The target is shikimate kinase from Bacillales.

Target sequence: MDQRTSKIVLVGFMGTGKSTVSRLLAEQLGWSRYDSDEVIEETEGKISKLFETYGEAGFRDIESKVLVSLLEAKESSVIATGGGCVLMEHNREFMLKHGFVVALTADAEHIIERVKSDTSRPLLQGDIAANVHRIMEQRKHAYDFAHLRLNTTSLTPQQAADMIMKALQDK

Starting nanobody, numbered sequentially along its chain: QVQLQESGGGLVEAGGSLRLSCLGSGLTSSLEAMGWFRQAPGKEREFVASIWRRDGSTNYADSVKGRFTISRDNAKNTVYLQMSSLKPEDTAVYYCAGLFLNGPEVWGQGTQVTVSS

A model of the two together, with the target as the first chain:
């Protein structure tokens, strides 16, 4: 089994299309699709509760264990990752070792429009544009490790999936 | 553990003042912002004010601008909401929230503020 060609890992900021693009890729390849945050919540409990109970460091350990489990599984899969998966160096190294890592990016204006409808982070709603720019600045280098960076601002999800498939074939 | 605990609520007459406190424990350098929300009976929770840790920038809902001030004491891991010129419409449960970079929003249990007419 060729493990390097059997995993696609999507990383990226909110509002870049990871969820939709991951589903399209998995459908086209006939692979399973996972979201690391969803798997954490299905197997470990609500992320907010884990964070409160174990602190940030404890939550990051849980997050890493779930990511490792998904990447080591024998089945082929497309994995959409939670935003925190890229923070730990060992997570980045493990993603690069086991899969084709694609960072989805988008222009700030695009992300701002997506965040306006996001009810999961109400503190962003005060001054959405300023708050998004602050977070993007904090994350500006978080995705540099990826094999491929793809700006999705002017792409449909299908166009993004097609470009990822082409890049995977050329690999 | 990460925990937020509000205090300072109570009954106050219209036109009066009250200071709410939110004590954080287990806070890390990934904390980006803290803020206050409120929920009146039968209404949706609404944004009141926020303060961003790195640059100290503040935001206020239009309904409270000029009457409420958010501030932070990093040494005590505490965020304050100074409320003045209080109105009966400010009656609500006030919740403290924290936003962590690449993490969830964390919420306190809430403190009741009741403004009598």
């Amino acid at each position: 089994m060729d493990q390097r060609t059997s995993k696609i890992v999507l990383v990226g900021f909110m509002g870049t299309g990871k969820s939709t693009v991951s589903r399209l890729l998995a459908e086209q390849l006939g692979w399973s699709r996972y979201d690391s945050d969803e798997v954490i919540e299905e197997t470990e409990g609500k992320i907010s509760k884990l964070f409160e109970t174990y602190g940030e460091a404890g939550f990051r350990d849980i997050e890493s264990k779930v990511l490792v489990s998904l990447l080591e599984a024998k089945e082929s899969s497309v994995i959409a990752t939670g935003g925190g998966c890229v923070l730990m160096e060992h997570n980045r190294e493990f993603m690069l070792k086991h899969g084709f890592v694609v960072a989805l990016t988008a222009d700030a204006e695009h992300i701002i429009e997506r965040v306006k409808s996001d009810t999961s982070r109400p503190l962003l709603q005060g001054d959405i544009a300023a708050n998004v720019h602050r977070i993007m600045e904090q994350r500006k280098h978080a995705y540099d490790f990826a094999h491929l960076r793809l700006n999705t601002t002017s792409l449909t999800p299908q166009q993004a999936a097609d470009m990822i498939m082409k890049a995977l074939q050329d690999k | 553990q990460v925990q937020l605990q509000e205090s300072g609520g109570g009954l106050v007459e219209a036109g009066g003042s009250l200071r709410l406190s939110c004590l954080g424990s287990g806070l890390t350098s990934s904390l980006e912002a803290m803020g206050w929300f409120r929920q009146a009976p039968g209404k949706e929770r609404e944004f009141v004010a926020s303060i961003w840790r790195r640059d100290g920038s503040t935001n206020y809902a239009d309904s409270v601008k000029g009457r409420f001030t958010i501030s932070r004491d990093n040494a005590k891991n505490t965020v304050y909401l100074q409320m003045s010129s209080l109105k009966p419409e400010d009656t609500a449960v006030y919740y403290c929230a924290g936003l962590f970079l690449n993490g969830p929003e964390v919420w306190g249990q809430g403190t009741q503020v009741t403004v009598s007419s």

All structures and binding effects described here are computed predictions; none has been measured.

What happens when the binder takes E32K in CDR1 and D55N in CDR2?

Prediction: A large loss in binding. In the starting design, the current lead, E32 only grazes target Q138, while D55 forms a salt bridge with target R134. The variant cannot be placed reliably on the target. Removing that charge pair is a plausible cause, though the trial does not separate the mutations.

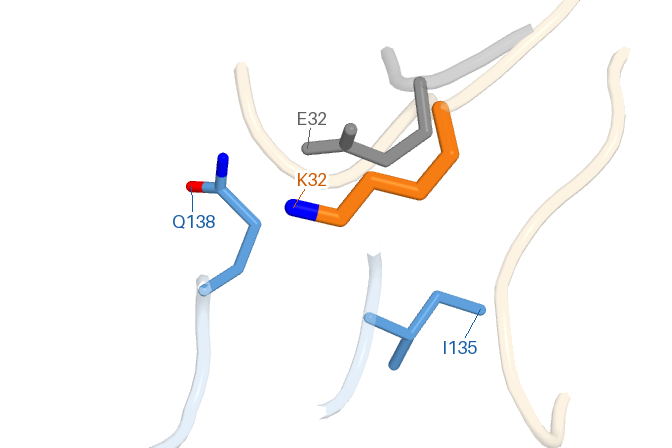
E32K overlaid on the earlier pose near target I135 and Q138, with the old side chain gray, the new one orange and target residues blue. Dashes in these pictures mark polar contacts in a single prediction; only those that persist from model to model count as bonds in the text.

How does CDR3 respond to N102T and P104E?

Prediction: The variant binds far worse, with no dependable pose. Binder N102 lies against target G83, G84 and L87 and hydrogen-bonds to R139, while binder P104 rests on target I47, S48 and F51. Threonine branches close to the backbone, and glutamate brings charge to a largely nonpolar patch; either could unsettle the loop.

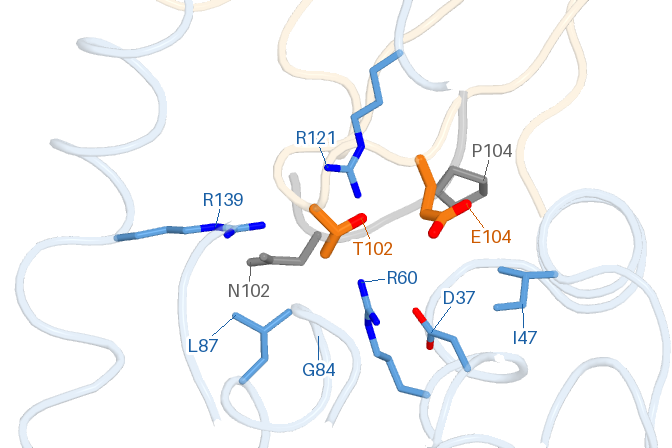
N102T and P104E overlaid on the earlier pose, with target I47, R60, G84, L87 and R139.

What if the same loop takes G103T and P104V?

Prediction: Again a large loss, and no trustworthy complex. Binder G103 only brushes target F51, R60 and R121. Valine keeps position 104 nonpolar, so the trouble may lie in loop shape: glycine allows unusual backbone angles, proline restricts them, and this trial removes both.

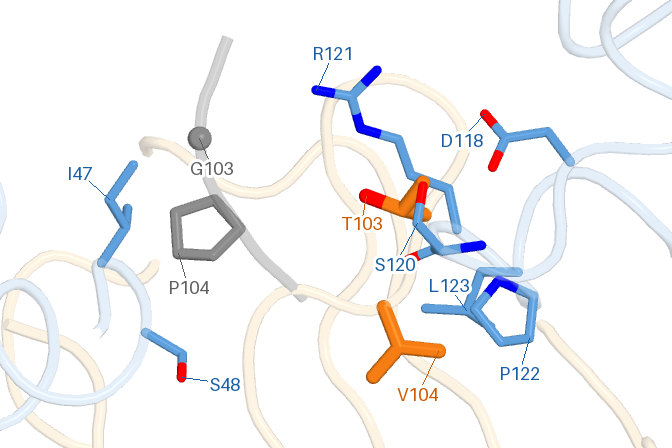
G103T and P104V overlaid on the earlier pose, with target I47, S48, R121 and P122.

What do E32Q in CDR1 and D55Y in CDR2 do?

Prediction: Binding is far worse than in the current lead, and the pose is uncertain. Tyrosine, like asparagine, lacks the charge to pair with target R134. Both trials that remove D55 hint that its salt bridge matters, but both also change binder E32.

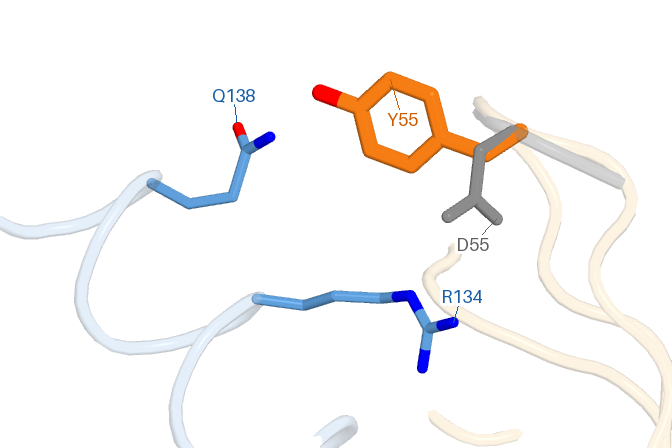
D55Y overlaid on the earlier pose beside target R134 and Q138.

How does the binder fare with R54T in CDR2 and V106S in CDR3?

Prediction: It suffers a large loss. Binder R54 touches and hydrogen-bonds to target Q138, and binder V106 leans on target E52. Smaller side chains might forfeit these contacts, but without a reliable pose the cause stays open.

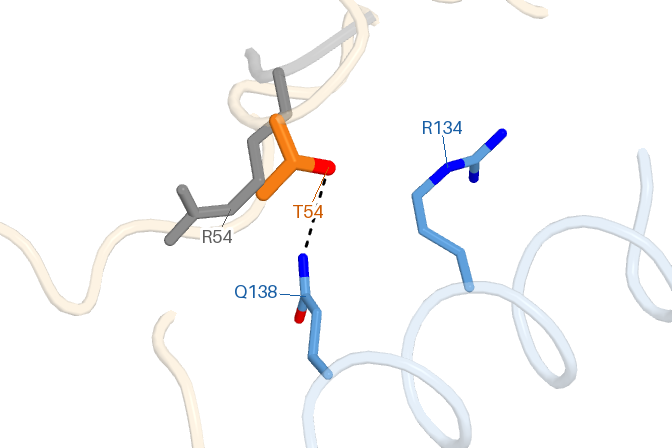
R54T beside target R134 and Q138.

What follows from W52H and N59T, both in CDR2?

Prediction: Much worse binding, with no clear placement. Binder W52 spreads across target L124, N131, R134 and I135 and hydrogen-bonds to N131, whereas binder N59 touches target G126. Histidine's smaller ring probably cannot cover the same surface, although N59T may contribute.

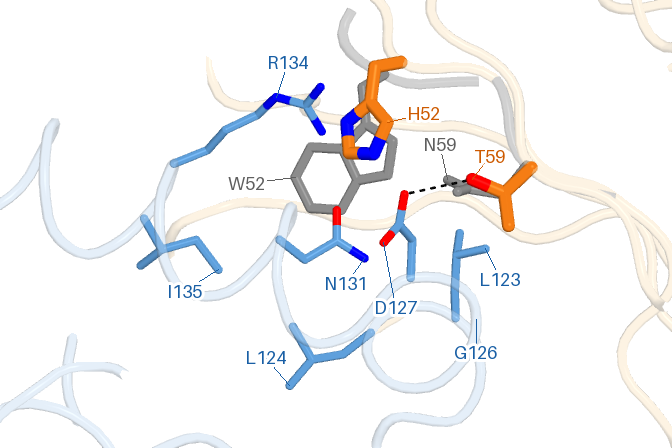
W52H and N59T with target L124, G126, N131, R134 and I135.

What if two serines grow, through S30Y in CDR1 and S57L in CDR2?

Prediction: The variant binds worse, so the starting design remains the current lead. Binder S30 hydrogen-bonds to target E56, and binder S57 to target R134. No convincing pose emerges, leaving added bulk and lost hydrogen bonds as possible reasons.

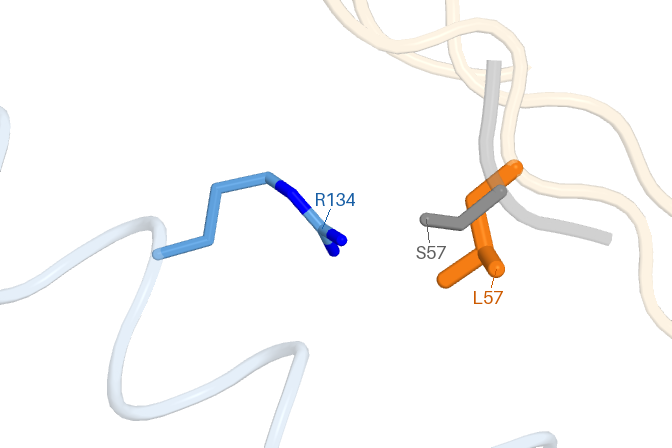
S57L beside target R134.

What comes of N102D and V106L in CDR3?

Prediction: A gain, and this variant becomes the current lead. Binder D102 keeps the backbone hydrogen bond to target R60 and replaces a hydrogen bond to target R139 with a salt bridge. The longer L106 reaches target S48 as well as E52, and binder L101 picks up target I135. Both charge pairing and extra packing may help.

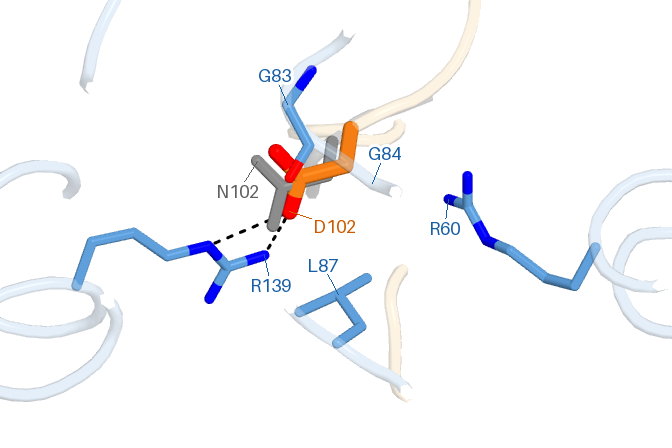
N102D among target R60, G83, G84, L87 and R139.

How do R54T in CDR2 and G103W in CDR3 affect this design?

Prediction: Little change, and neither is kept. Binder W103 meets target I47, F51, E56 and F59, but T54 scarcely reaches target Q138, and contacts with target T53 and G126 disappear. These effects may cancel. Since R54T is tolerated here, suspicion for the earlier predicted loss shifts toward V106S, though the backgrounds differ.

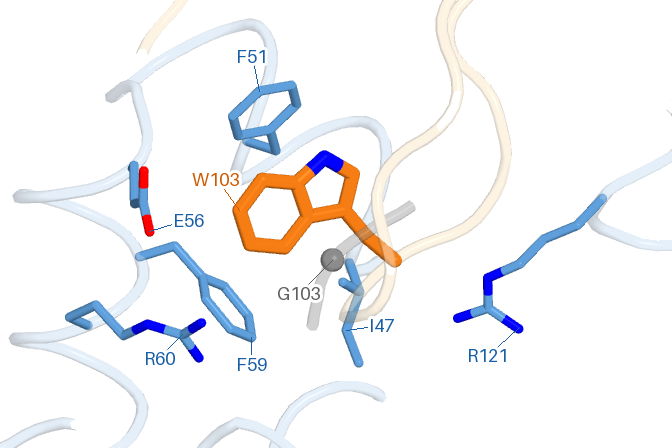
G103W among target I47, F51, E56, F59, R60 and R121.

What about G35L in CDR1 together with D102N in CDR3?

Prediction: A large loss, with no settled pose. D102N gives up the salt bridge to target R139, yet it only restores the starting residue. That points toward G35L: the glycine sits just within reach of target L123, where leucine may not fit.

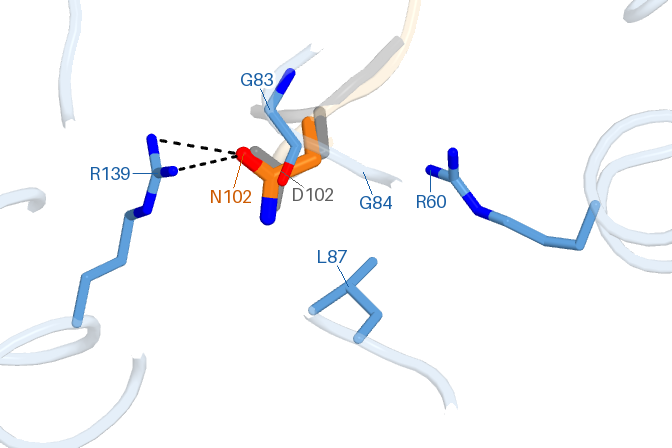
D102N among target R60, G83, G84, L87 and R139.

What is the effect of enlarging CDR3 neighbours with G98A and L99F?

Prediction: Binding is about the same, and the current lead stays. Binder A98 makes no lasting target contact. L99 touches target R121, L123 and L124, whereas F99 retains only L123. Binder E105 loses its hydrogen bond to the target backbone as binder N59 gains one, perhaps in compensation.

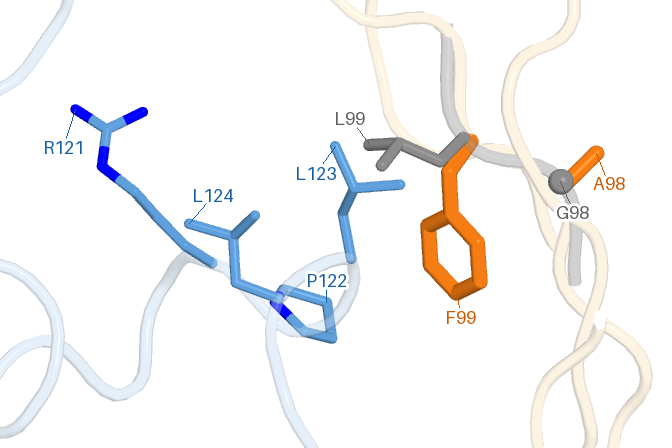
G98A and L99F beside target R121, P122, L123 and L124.

Where do S30P in CDR1 and D102W in CDR3 take the design?

Prediction: It binds better, and both mutations carry forward. Binder W102 gives up the salt bridge but lies against target R139 and adds V86, L87, A142 and Y143, suggesting that broad packing can replace charge pairing. Binder P30 loses serine's hydrogen bond to target E56, while binder T28 now bonds to the backbone of target E56 and A57.

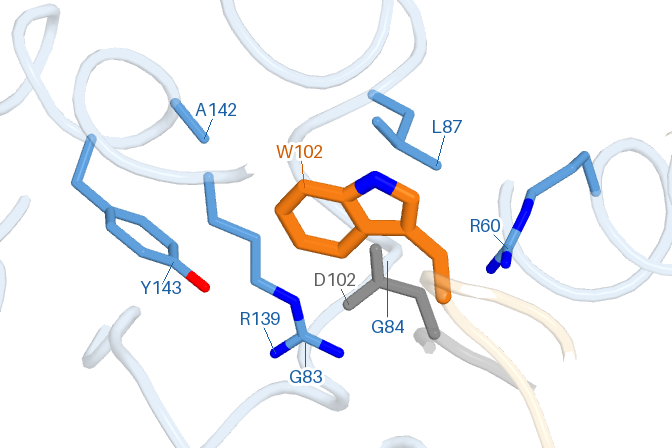
D102W among target R60, G84, L87, R139, A142 and Y143.

What happens with W52R in CDR2 and E105S in CDR3?

Prediction: Binding falls steeply, and the complex cannot be modelled with confidence. Arginine replaces a broad aromatic face with positive charge near target R134. Serine is probably too short to match binder E105, which runs along target R121, P122 and L123 and hydrogen-bonds to the L123 backbone. Either could explain the predicted loss.

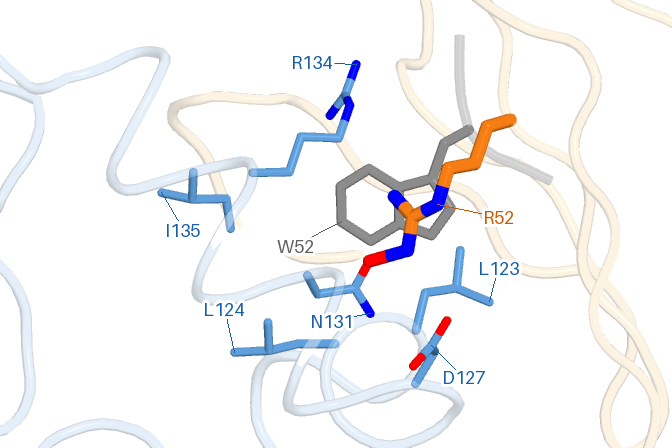
W52R with target L124, N131, R134 and I135.

How does CDR3 take to L101F and W102P?

Prediction: A gain, making this the current lead. Binder L101 touches target I135 and Q138; F101 keeps I135 and packs against target F13, M14 and R139. Binder P102 covers less than tryptophan but retains target G83, G84, L87 and R139, plus the backbone bond to R60. The new aromatic contacts, perhaps with a stiffer loop, may outweigh the surface surrendered.

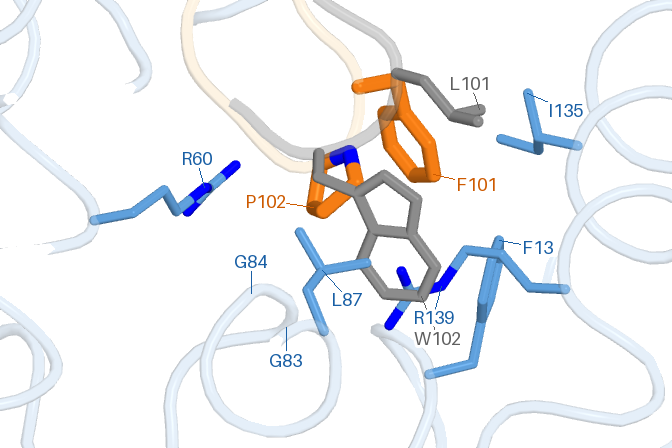
L101F and W102P among target F13, R60, G84, L87, I135 and R139.

And if CDR3 now receives L99Q and P102A?

Prediction: The variant binds far worse. Binder Q99 touches target L123 in place of R121 and L124. A102 keeps the backbone bond to target R60 but none of proline's packing, and binder F101 shifts away from target F13 and M14. Backbone bonding alone seems insufficient to seat this loop.

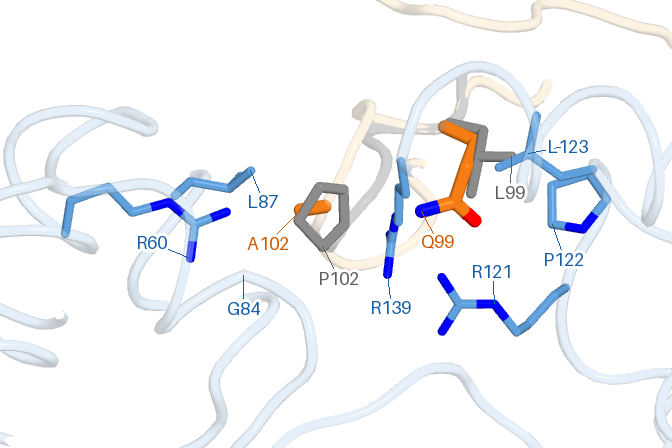
L99Q and P102A with target R60, L87, R121, L123 and R139.

What do T28I and G35R do in CDR1?

Prediction: They bring a large loss and leave the pose unresolved. Isoleucine lacks the hydroxyl with which binder T28 bonds to the backbone of target A57. Arginine at binder position 35 may crowd the space near target L123, as suspected for leucine, though neither is tested alone.

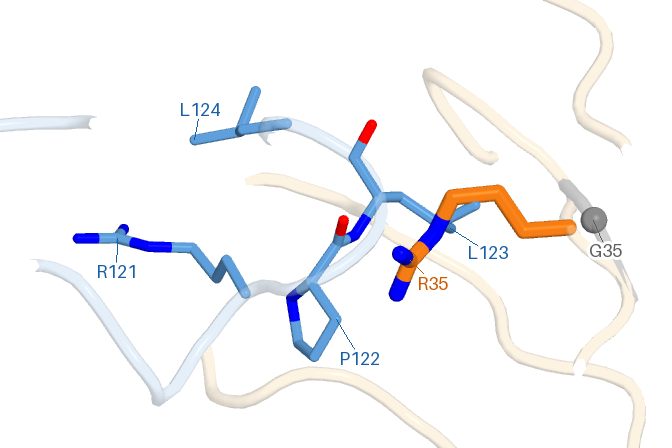
G35R overlaid on the earlier pose near target R121, P122, L123 and L124.

What results from S57A in CDR2 and E105Q in CDR3?

Prediction: Better binding, and both are kept. Binder A57 loses the hydrogen bond to target R134, Q105 preserves glutamate's contacts, and binder N59 gains contact with target D127. Position 105 apparently needs no negative charge, but the contacts do not clearly explain the predicted gain.

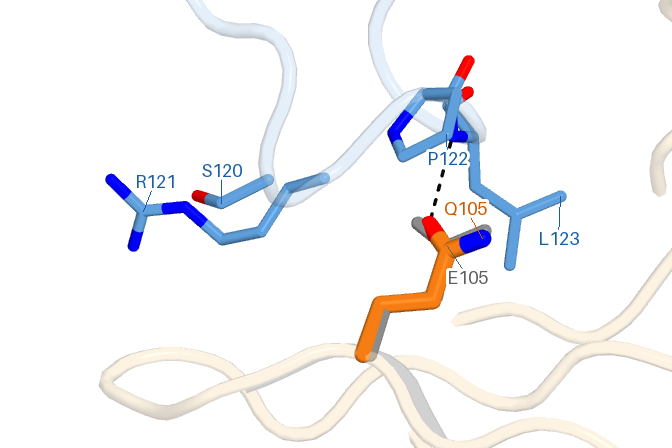
E105Q beside target S120, R121, P122 and L123.

This last design is the best overall. It carries S30P, S57A, L101F, N102P, E105Q and V106L, and is predicted to bind far better than the start, with a confidently modelled interface.

Final sequence: QVQLQESGGGLVEAGGSLRLSCLGSGLTSPLEAMGWFRQAPGKEREFVASIWRRDGATNYADSVKGRFTISRDNAKNTVYLQMSSLKPEDTAVYYCAGLFFPGPQLWGQGTQVTVSS

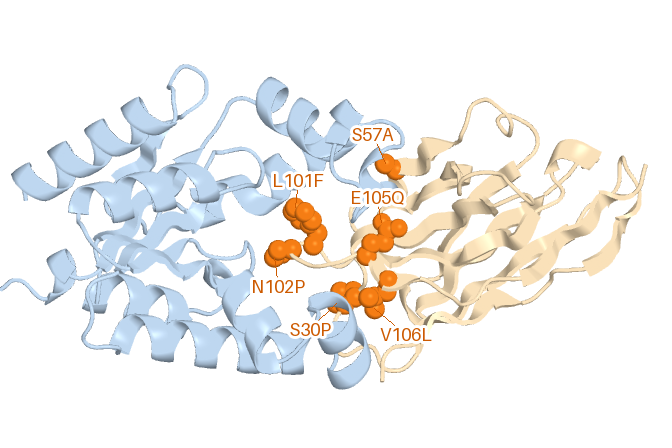
The final complex, with the target pale blue, the binder pale orange and side chains that differ from the start as orange spheres.

What, then, does this target want? The predictions favor close, largely nonpolar packing by CDR3, though paired mutations leave individual credit uncertain. That means an aromatic binder F101 against target F13, M14 and I135, binder P104 against target I47 and F51, and leucines at binder positions 99 and 106. Binder position 102, beside target G83, G84 and R139, has several solutions: aspartate pairs charges, while tryptophan and proline pack, with proline favored alongside F101. Binder position 105 suits a long polar side chain that reaches the backbone of target L123.

Outside CDR3, the predictions favor keeping the broad ring of binder W52 against the target helix bearing N131 and I135, an acidic D55 opposite target R134, and the T28 hydroxyl near the backbone of target A57. The changes to avoid are those that accompany large predicted losses, notably bulk at binder position 35, replacement of E32, W52, D55 or P104, glutamine at 99, alanine or threonine at 102, and serine at 105 or 106.